Side-chain swaps in a nanobody designed against a Bacteroidota acyl-CoA thioesterase

Target, an acyl-CoA thioesterase from Bacteroidota (possibly one domain of it): MPRIRINLPEQRLDSFIIPVRITDLNYGNHVSNNAIVEIIHEARFKFFQEFGFTELNAGGIALIMSDLSVEFKNECFYGDLLEVELYAGEISRVGFELFYKIFSKRNGNIILIALAKTTMVGFDYEDKKVKALPALLKNILAS

Starting nanobody (VHH, 113 residues): DVQLQASGGGSVQAGGSLRLSCVASQNLSSSIVMGWYRQVPGSQRERVALIIKDLTDYAGSVEGRFTISRDNAKNSIYLQMNNLKPEDSAVYYCRAFPRNKYWGQGTQVTVSS

A model of the two together, with the target as the first chain:
């Protein structure tokens, strides 16, 4: 089976510092794989919050996730401060890709923890249909 | 980090107008998102208006009364506030995403009945 390879696009949108919480740890005292997915969700939430958006109302439409890929690189531990950089990938009429670079700084070194990608799709919950992205949202993502 | 200086606040009677200005410390592309936020003591900051290129967005409470604009030659954005109401009283802040992470002092707007 081919190994997932995530190549970050050039355009960085923003970055956020997210502390590792005790509830992020697995039984072996390492941050769990599931916790990485929760951490990127926190970063995505913070990004939209900067514009007064939520995933239920991002410039007038809802967003749903159609897929998620994660490439795990190194373990991280309680007390680490994770930096999550967000990048915009392909932007289409109805959806867009977000990329995530998760890393920590230890002893003056940058330690890559994980790379991730989510595909987000505009959605109307009342109609239960995919919807075109608003121009405002597409321009924010291309900024 | 870009520094932003908000100004133009003051006291005004309800129904009056004010124009806020926000000057950036360096040239910013029109493709950078900028905006106005406001905060009443004890409450969370709320988004008032956003601008990117020629696109704008407003909070429902100010739509039709407030207008955000940009002057690229002066590295500035503005907020024209018309038909002011007492509930518009707040400290107003400007942002340039993601170029400034710190809010600064803001500018006080006080609208009396």
């Amino acid at each position: 089976m081919p190994r997932i390879r995530i190549n970050l696009p050039e355009q960085r949108l923003d970055s956020f510092i997210i502390p590792v919480r005790i509830t992020d740890l697995n039984y072996g005292n390492h941050v769990s794989n599931n916790a990485i997915v929760e951490i990127i969700h926190e970063a995505r939430f913070k990004f939209f919050q900067e514009f007064g958006f939520t995933e239920l109302n991002a410039g007038g439409i809802a967003l749903i996730m159609s897929d998620l890929s994660v490439e795990f690189k190194n373990e991280c531990f309680y007390g680490d401060l994770l930096e999550v950089e967000l990048y915009a990938g392909e932007i289409s009429r109805v959806g867009f890709e977000l990329f995530y670079k998760i890393f920590s700084k230890r002893n003056g070194n940058i330690i890559l923890i994980a790379l991730a990608k989510t595909t987000m799709v505009g959605f109307d919950y009342e109609d239960k249909k995919v919807k075109a992205l608003p121009a405002l949202l597409k321009n924010i993502l291309a900024s | 980090d870009v520094q932003l200086q908000a100004s133009g606040g003051g006291s005004v009677q309800a129904g009056g107008s004010l124009r806020l200005s926000c000057v950036a410390s360096q040239n910013l592309s029109s493709s950078i998102v900028m905006g106005w936020y406001r905060q009443v003591p004890g409450s969370q900051r709320e988004r008032v208006a956003l601008i990117i290129k020629d696109l704008t967005d407003y909070a429902g409470s100010v739509e039709g009364r407030f207008t955000i604009s940009r002057d690229n030659a002066k590295n500035s954005i503005y907020l024209q506030m018309n038909n002011l109401k007492p509930e518009d009283s707040a400290v107003y802040y400007c942002r340039a995403f993601p170029r400034n992470k710190y809010w600064g002092q803001g500018t006080q707007v006080t609208v009396s009945s």

The site on the target comprised helical residues E50, F51, A135, L136, N139 and I140, strand residues L13 to F16, and loop residues G52, F53, G59 and S143. All structures and binding outcomes described here were computed, with no affinity measurement behind them. Residues are numbered sequentially along each chain, not by an antibody scheme.

In the starting model, the nanobody's CDR2 lay against target A135, L136 and N139, while binder V33, L50 and F97 gathered around target F51. Framework residues Y37 and R47 hydrogen-bonded to the target backbone at E50 and F51, respectively. In CDR3, R95 formed a salt bridge with target E50, as did K101 with target D14. Each mutant was made from, and compared with, the best design so far, called the reference.

The mutant combining K53R in CDR2 with F97S in CDR3 was predicted to diminish binding. Arginine preserved the lysine's hydrogen bond to target N139. Serine still touched target F51, and replaced the ring's packing against target E50 with a hydrogen bond to its backbone, while binder R47 lost its bond to the F51 backbone. Reduced nonpolar surface at position 97 may have been the cost, but the swaps were not tested apart.

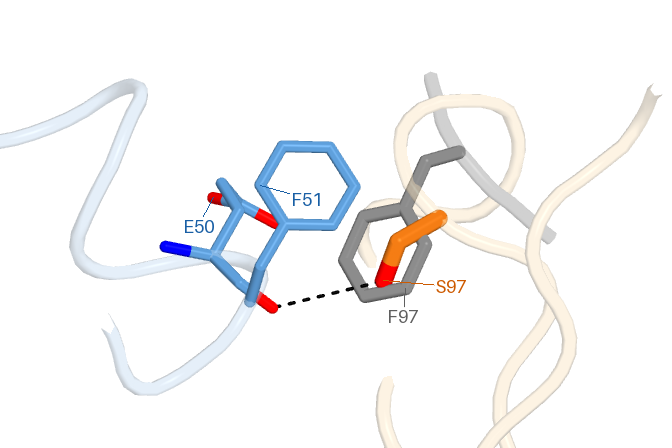
Binder swap F97S beside target E50 and F51, with the old side chain in gray, the new one in orange and target residues in blue. Each close-up shows one of several predicted models, with close polar atoms joined by dashes; the text goes by what most predictions agree on, which may be fewer bonds.

L55D, in CDR2, was expected to hurt severely. The leucine had rested against target A135, L136 and N139, and with aspartate the nanobody could not be placed reliably. A carboxylate is costly to strip of water, and this largely nonpolar patch probably offered little in return.

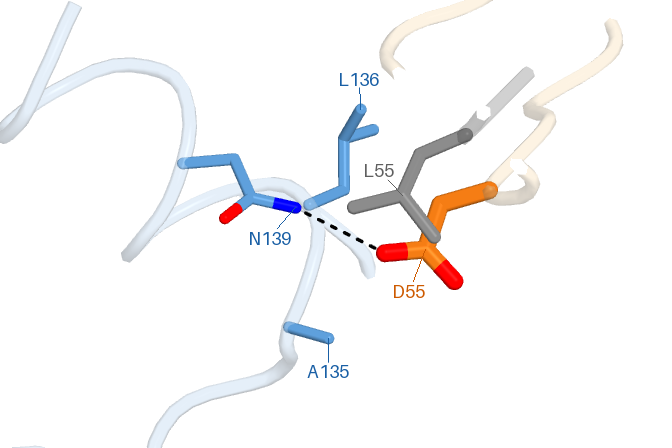
Binder swap L55D with target A135, L136 and N139.

Also in CDR2, I52F was predicted to diminish binding sharply. Isoleucine had packed against target N139, whereas the mutant gave no trustworthy model of the complex. The larger, rigid ring may not have fitted beside the target helix.

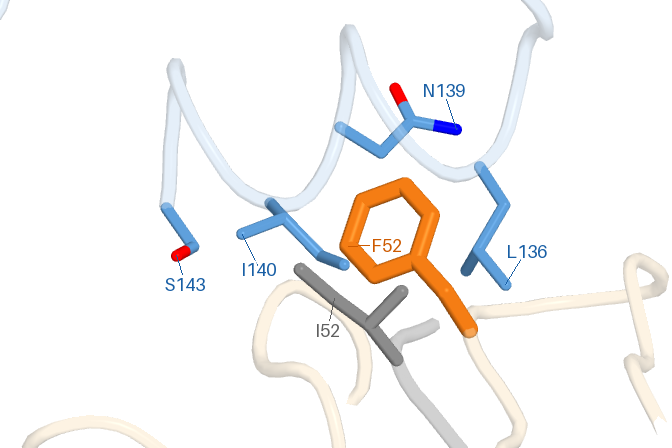
Binder swap I52F with target L136, N139, I140 and S143.

A polar swap at the same position, I52N, was likewise expected to hurt badly. Asparagine stayed against target N139 and added a hydrogen bond to it, and binder L50 reached target L136. However, binder K53 lost its hydrogen bond to N139, binder L55 its packing there, and binder V33 its contact with target F51. The new bond apparently did not make up for the disturbance around it.

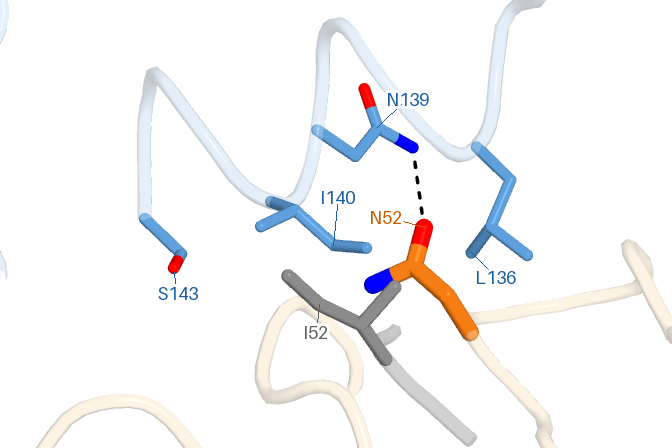
Binder swap I52N near target L136, N139, I140 and S143.

For K101Y, in CDR3, the prediction was greatly diminished binding. The salt bridge to target D14 disappeared, and tyrosine found no lasting partner. This suggested that the positive charge mattered, and that a neutral ring could not stand in for it.

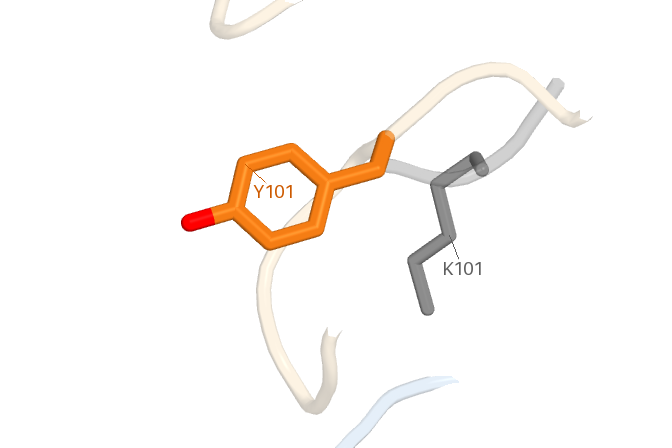
Binder swap K101Y, with the old binder laid onto the new pose and no target residue near enough to be drawn.

V33Y, in CDR1, was expected to hurt considerably. Tyrosine kept the valine's contacts with target F51 and I140 and extended to target S143. The contacts alone did not explain the loss, although a bulky ring could have crowded a space suited to valine.

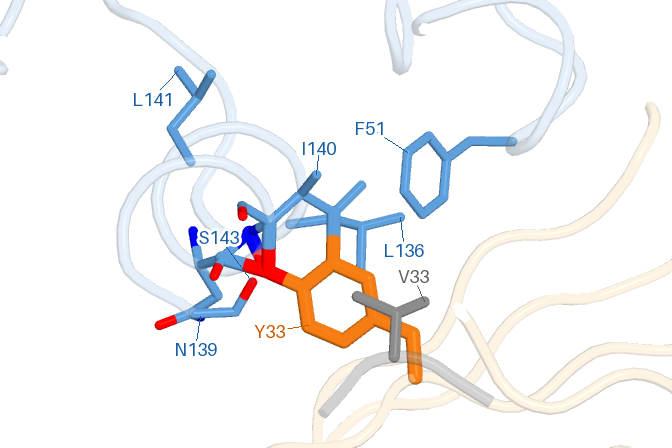
Binder swap V33Y among target F51, L136, N139, I140, L141 and S143.

The CDR2 swap D57I was predicted to diminish binding steeply. Aspartate had lain against target L136, and no dependable binding arrangement emerged with isoleucine. A nonpolar side chain might seem the better neighbor for leucine, so that contact did not account for the result.

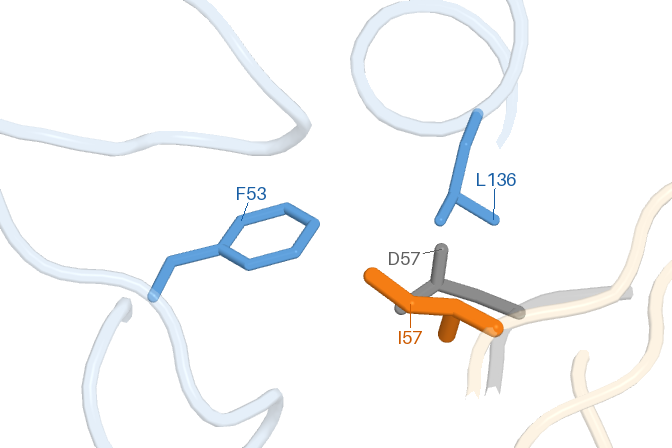
Binder swap D57I with target F53 and L136.

With I52H, binding was again predicted to be much diminished. The model no longer settled on a placement, so the fate of the isoleucine's contact with target N139 could not be read. Taken with phenylalanine and asparagine, histidine suggested that this position needed both the shape and the nonpolar character of isoleucine.

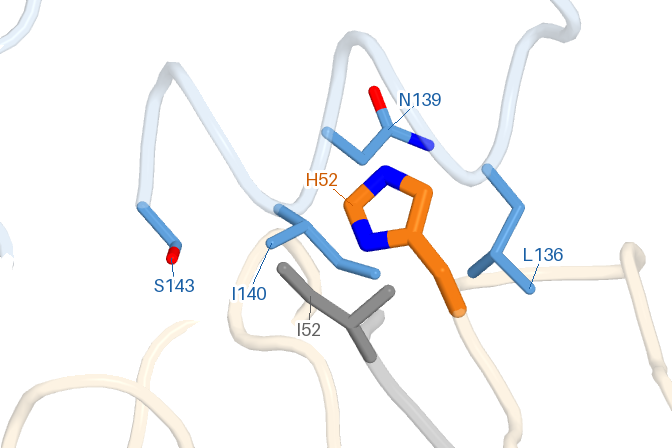
Binder swap I52H beside target L136, N139, I140 and S143.

Together, L55Y in CDR2 and P98Y in CDR3 were expected to hurt greatly. Leucine had covered target A135, L136 and N139, and proline had leaned on target D14, but the mutant's position on the target was uncertain. Added bulk or loss of proline's constraint on the loop could have been responsible, and neither swap could be singled out.

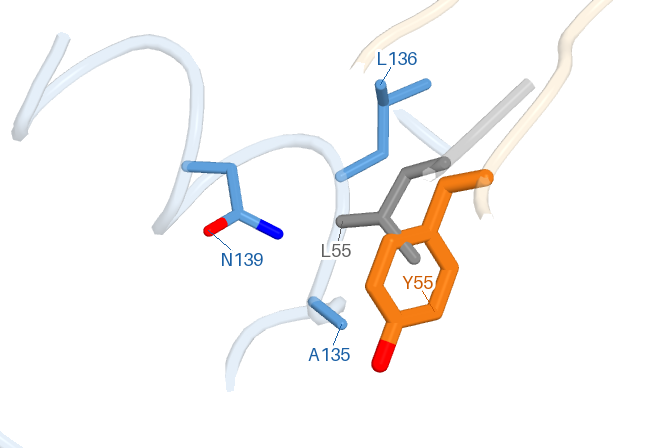
Binder swap L55Y with target A135, L136 and N139.

Pairing D57Y in CDR2 with R95Y in CDR3 was predicted to diminish binding drastically. The original residues had touched target L136 and formed a salt bridge with target E50, respectively, and the mutant yielded no convincing complex. Tyrosine cannot supply arginine's charge, but position 57 had already proved sensitive alone, so either swap may have contributed.

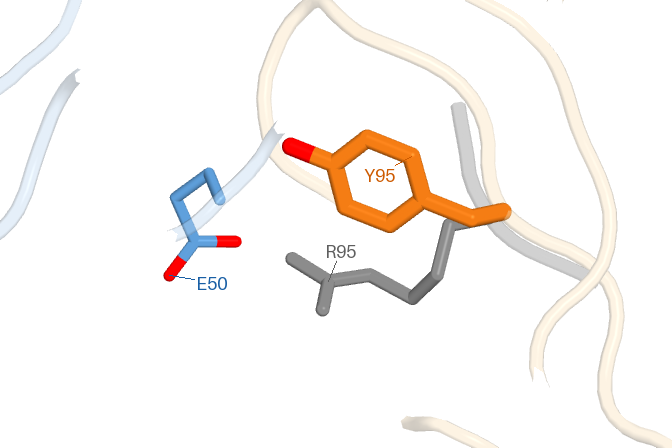
Binder swap R95Y near target E50, with the mutant laid onto the earlier design's pose.

The CDR1 mutant carrying S31L and V33G was expected to hurt. Serine had only grazed target S143, and leucine made no persistent contact. Glycine, lacking a side chain, gave up the valine's packing against target F51 and I140. Binder I32 now reached target S143 and binder I52 reached target L136 and I140, but the binder's K53 hydrogen bond and L55 packing at target N139 were lost. The interface may have shifted around the emptied space, though the effect of V33G was not isolated.

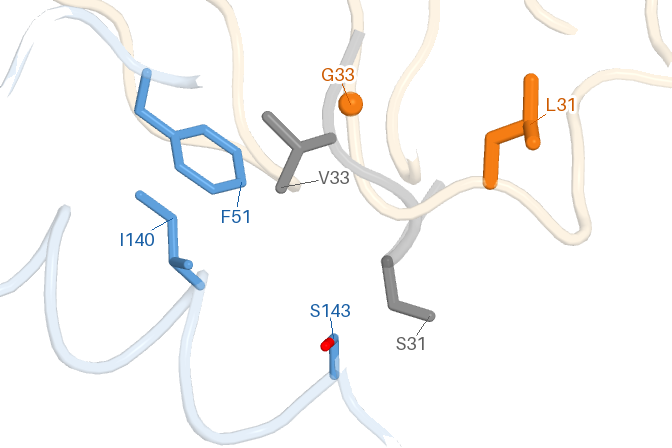
Binder swaps V33G and S31L with target F51, I140 and S143.

Another CDR1 pair, I32V and V33T, was predicted to boost binding, and this mutant replaced the starting design as the reference. Neither residue at position 32 held a stable contact with the target. Threonine stayed against target F51 but no longer packed against target I140, and binder P98 gained contact with target L13. Threonine retains valine's small, branched shape while adding a hydroxyl, which may have suited this spot. The contacts did not clearly explain the gain, and the credit belonged to the pair.

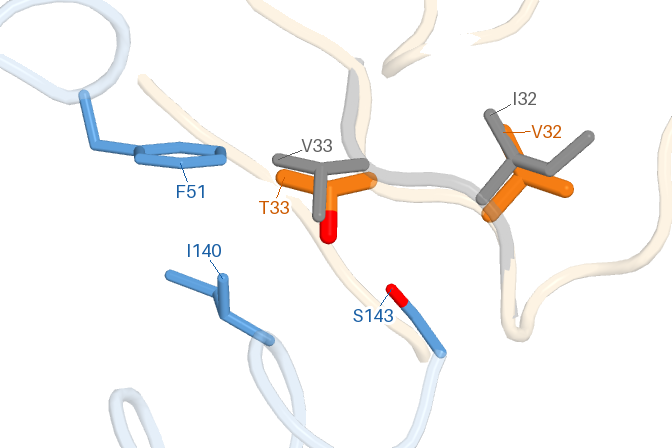
Binder swaps V33T and I32V with target F51, I140 and S143.

Made on this new reference, T33N was expected to hurt. Asparagine left target F51 and hydrogen-bonded to target S143. Binder I52 picked up target F51 and L136, but binder R47 stopped packing against F51, binder L50 parted from target F53, and binder K53 lost its bond to target N139. As with I52N, a new hydrogen bond seemed a poor trade for established contacts.

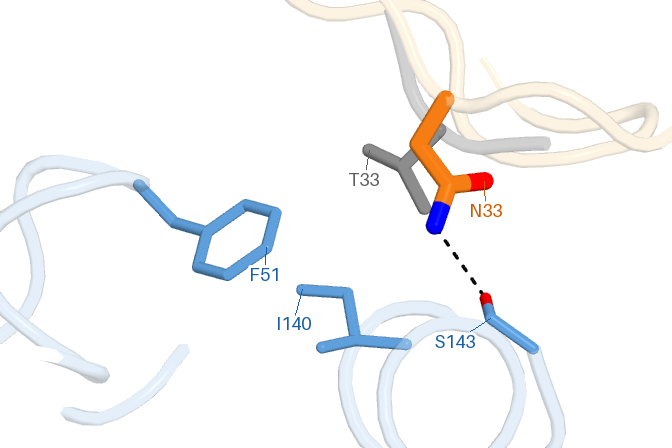
Binder swap T33N near target F51, I140 and S143.

T33L was predicted to diminish binding strongly. Leucine touched target I140 as well as F51, yet binder L50 lost target F53, binder F97 lost target E50, and binder P98 lost target D14. The longer side chain plausibly pushed neighboring parts of the nanobody, including CDR3, out of position.

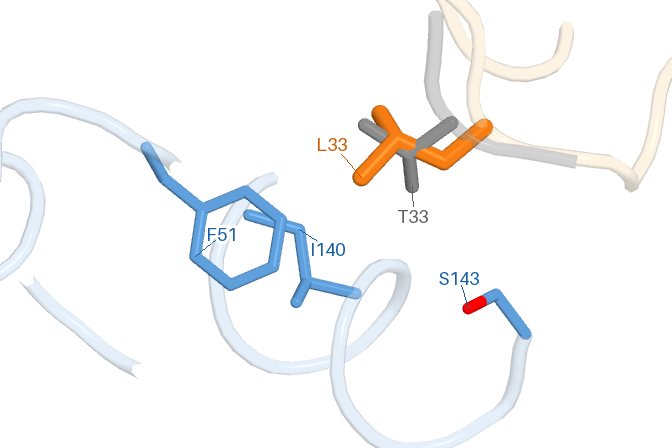
Binder swap T33L beside target F51, I140 and S143.

In CDR2, L55W was expected to hurt a great deal. Where leucine had fitted against target A135, L136 and N139, tryptophan left the binding geometry unresolved. Its fused rings were perhaps too large for this face of the helix.

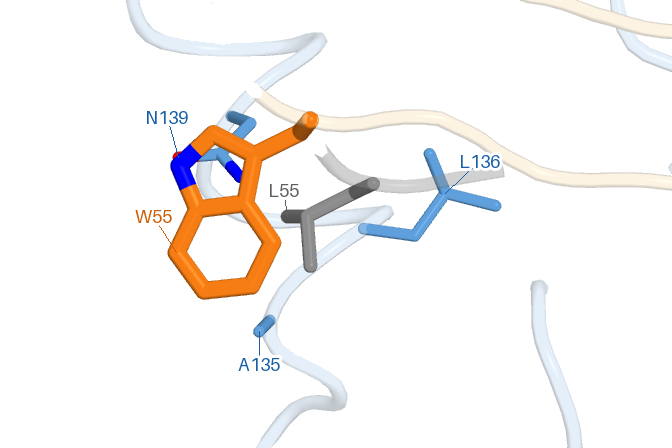
Binder swap L55W with target A135, L136 and N139.

The CDR3 swap F97I was predicted to boost binding, and it joined I32V and V33T in the reference. Like phenylalanine, isoleucine packed against target E50 and F51. Binder R47 moved its packing from target F51 to G52 and binder I52 gained target L136, while binder D57 lost L136 and binder P98 lost target L13. A smaller side chain that remained nonpolar may have let the surfaces settle together more comfortably, preserving a hydrophobic character that the earlier serine lacked.

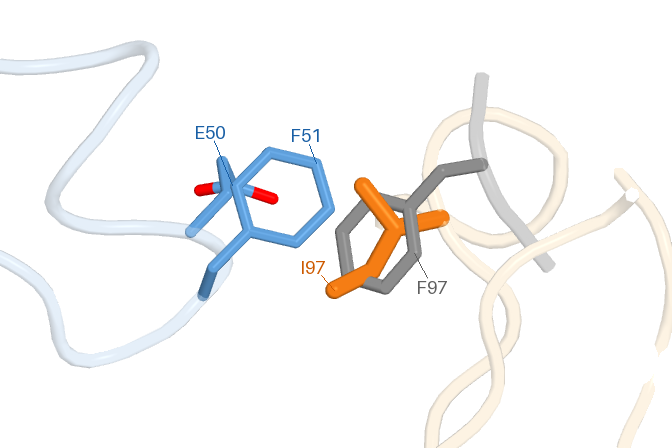
Binder swap F97I with target E50 and F51.

Against the updated reference, T33F was expected to hurt severely. The ring reached beyond target F51 to L136 and I140, and binder D57 regained L136. Meanwhile binder I52 lost both L136 and I140, and binder L50 lost target F53. Phenylalanine appeared to take surface from its own neighbor, consistent with the poor showing of tyrosine and leucine at position 33.

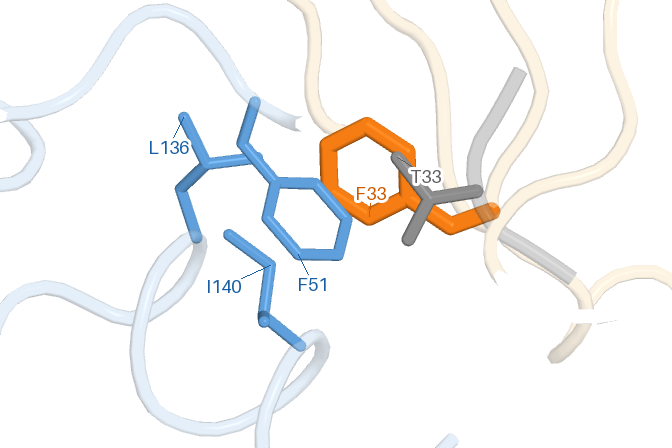
Binder swap T33F with target F51, L136 and I140.

L55F was predicted to leave binding essentially unchanged and was not carried forward. Phenylalanine met the same target residues as leucine, namely A135, L136 and N139. The patch thus seemed to accept a moderately larger nonpolar group, though neither the charge of aspartate nor the bulk of tryptophan.

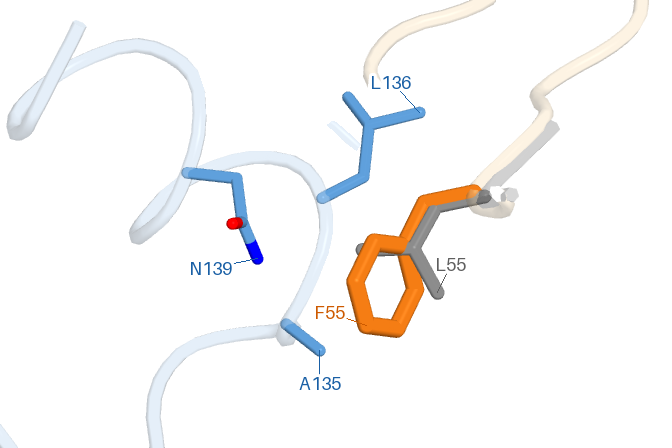
Binder swap L55F beside target A135, L136 and N139.

The best design overall carried I32V, V33T and F97I. Together these swaps were predicted to boost binding greatly over the starting nanobody, and the interface was modelled with confidence.

Final nanobody: DVQLQASGGGSVQAGGSLRLSCVASQNLSSSVTMGWYRQVPGSQRERVALIIKDLTDYAGSVEGRFTISRDNAKNSIYLQMNNLKPEDSAVYYCRAIPRNKYWGQGTQVTVSS

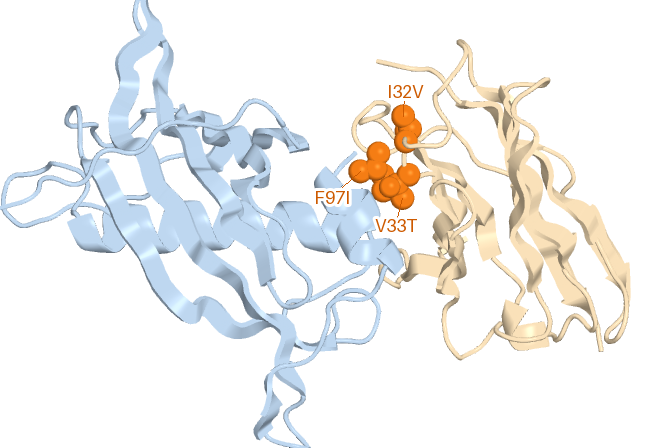
The whole final complex, with the target in pale blue, the binder in pale orange and side chains that differ from the start as orange spheres.

Overall, the predictions favored compact side chains around target F51: threonine at binder position 33, introduced with valine at 32, and isoleucine at 97. Along the target helix bearing L136 and N139, they favored isoleucine at binder position 52 and leucine or phenylalanine at 55. They also supported keeping binder K101 opposite target D14 and, less directly, binder R95 opposite target E50. Binder D57 was best left alone, for reasons the contacts did not reveal. The final model further retained hydrogen bonds from binder Y37, R47 and K53 and packing by binder L50 and P98, none of which was swapped individually.

The changes to avoid, on these predictions, were large side chains at binder position 33, aromatic or polar replacements at 52, aspartate or tryptophan at 55, and removal of the positive charge at 101. An added contact or hydrogen bond was not enough by itself, and binding was expected to benefit most from modest changes of shape that preserved the surrounding salt bridges and hydrogen bonds.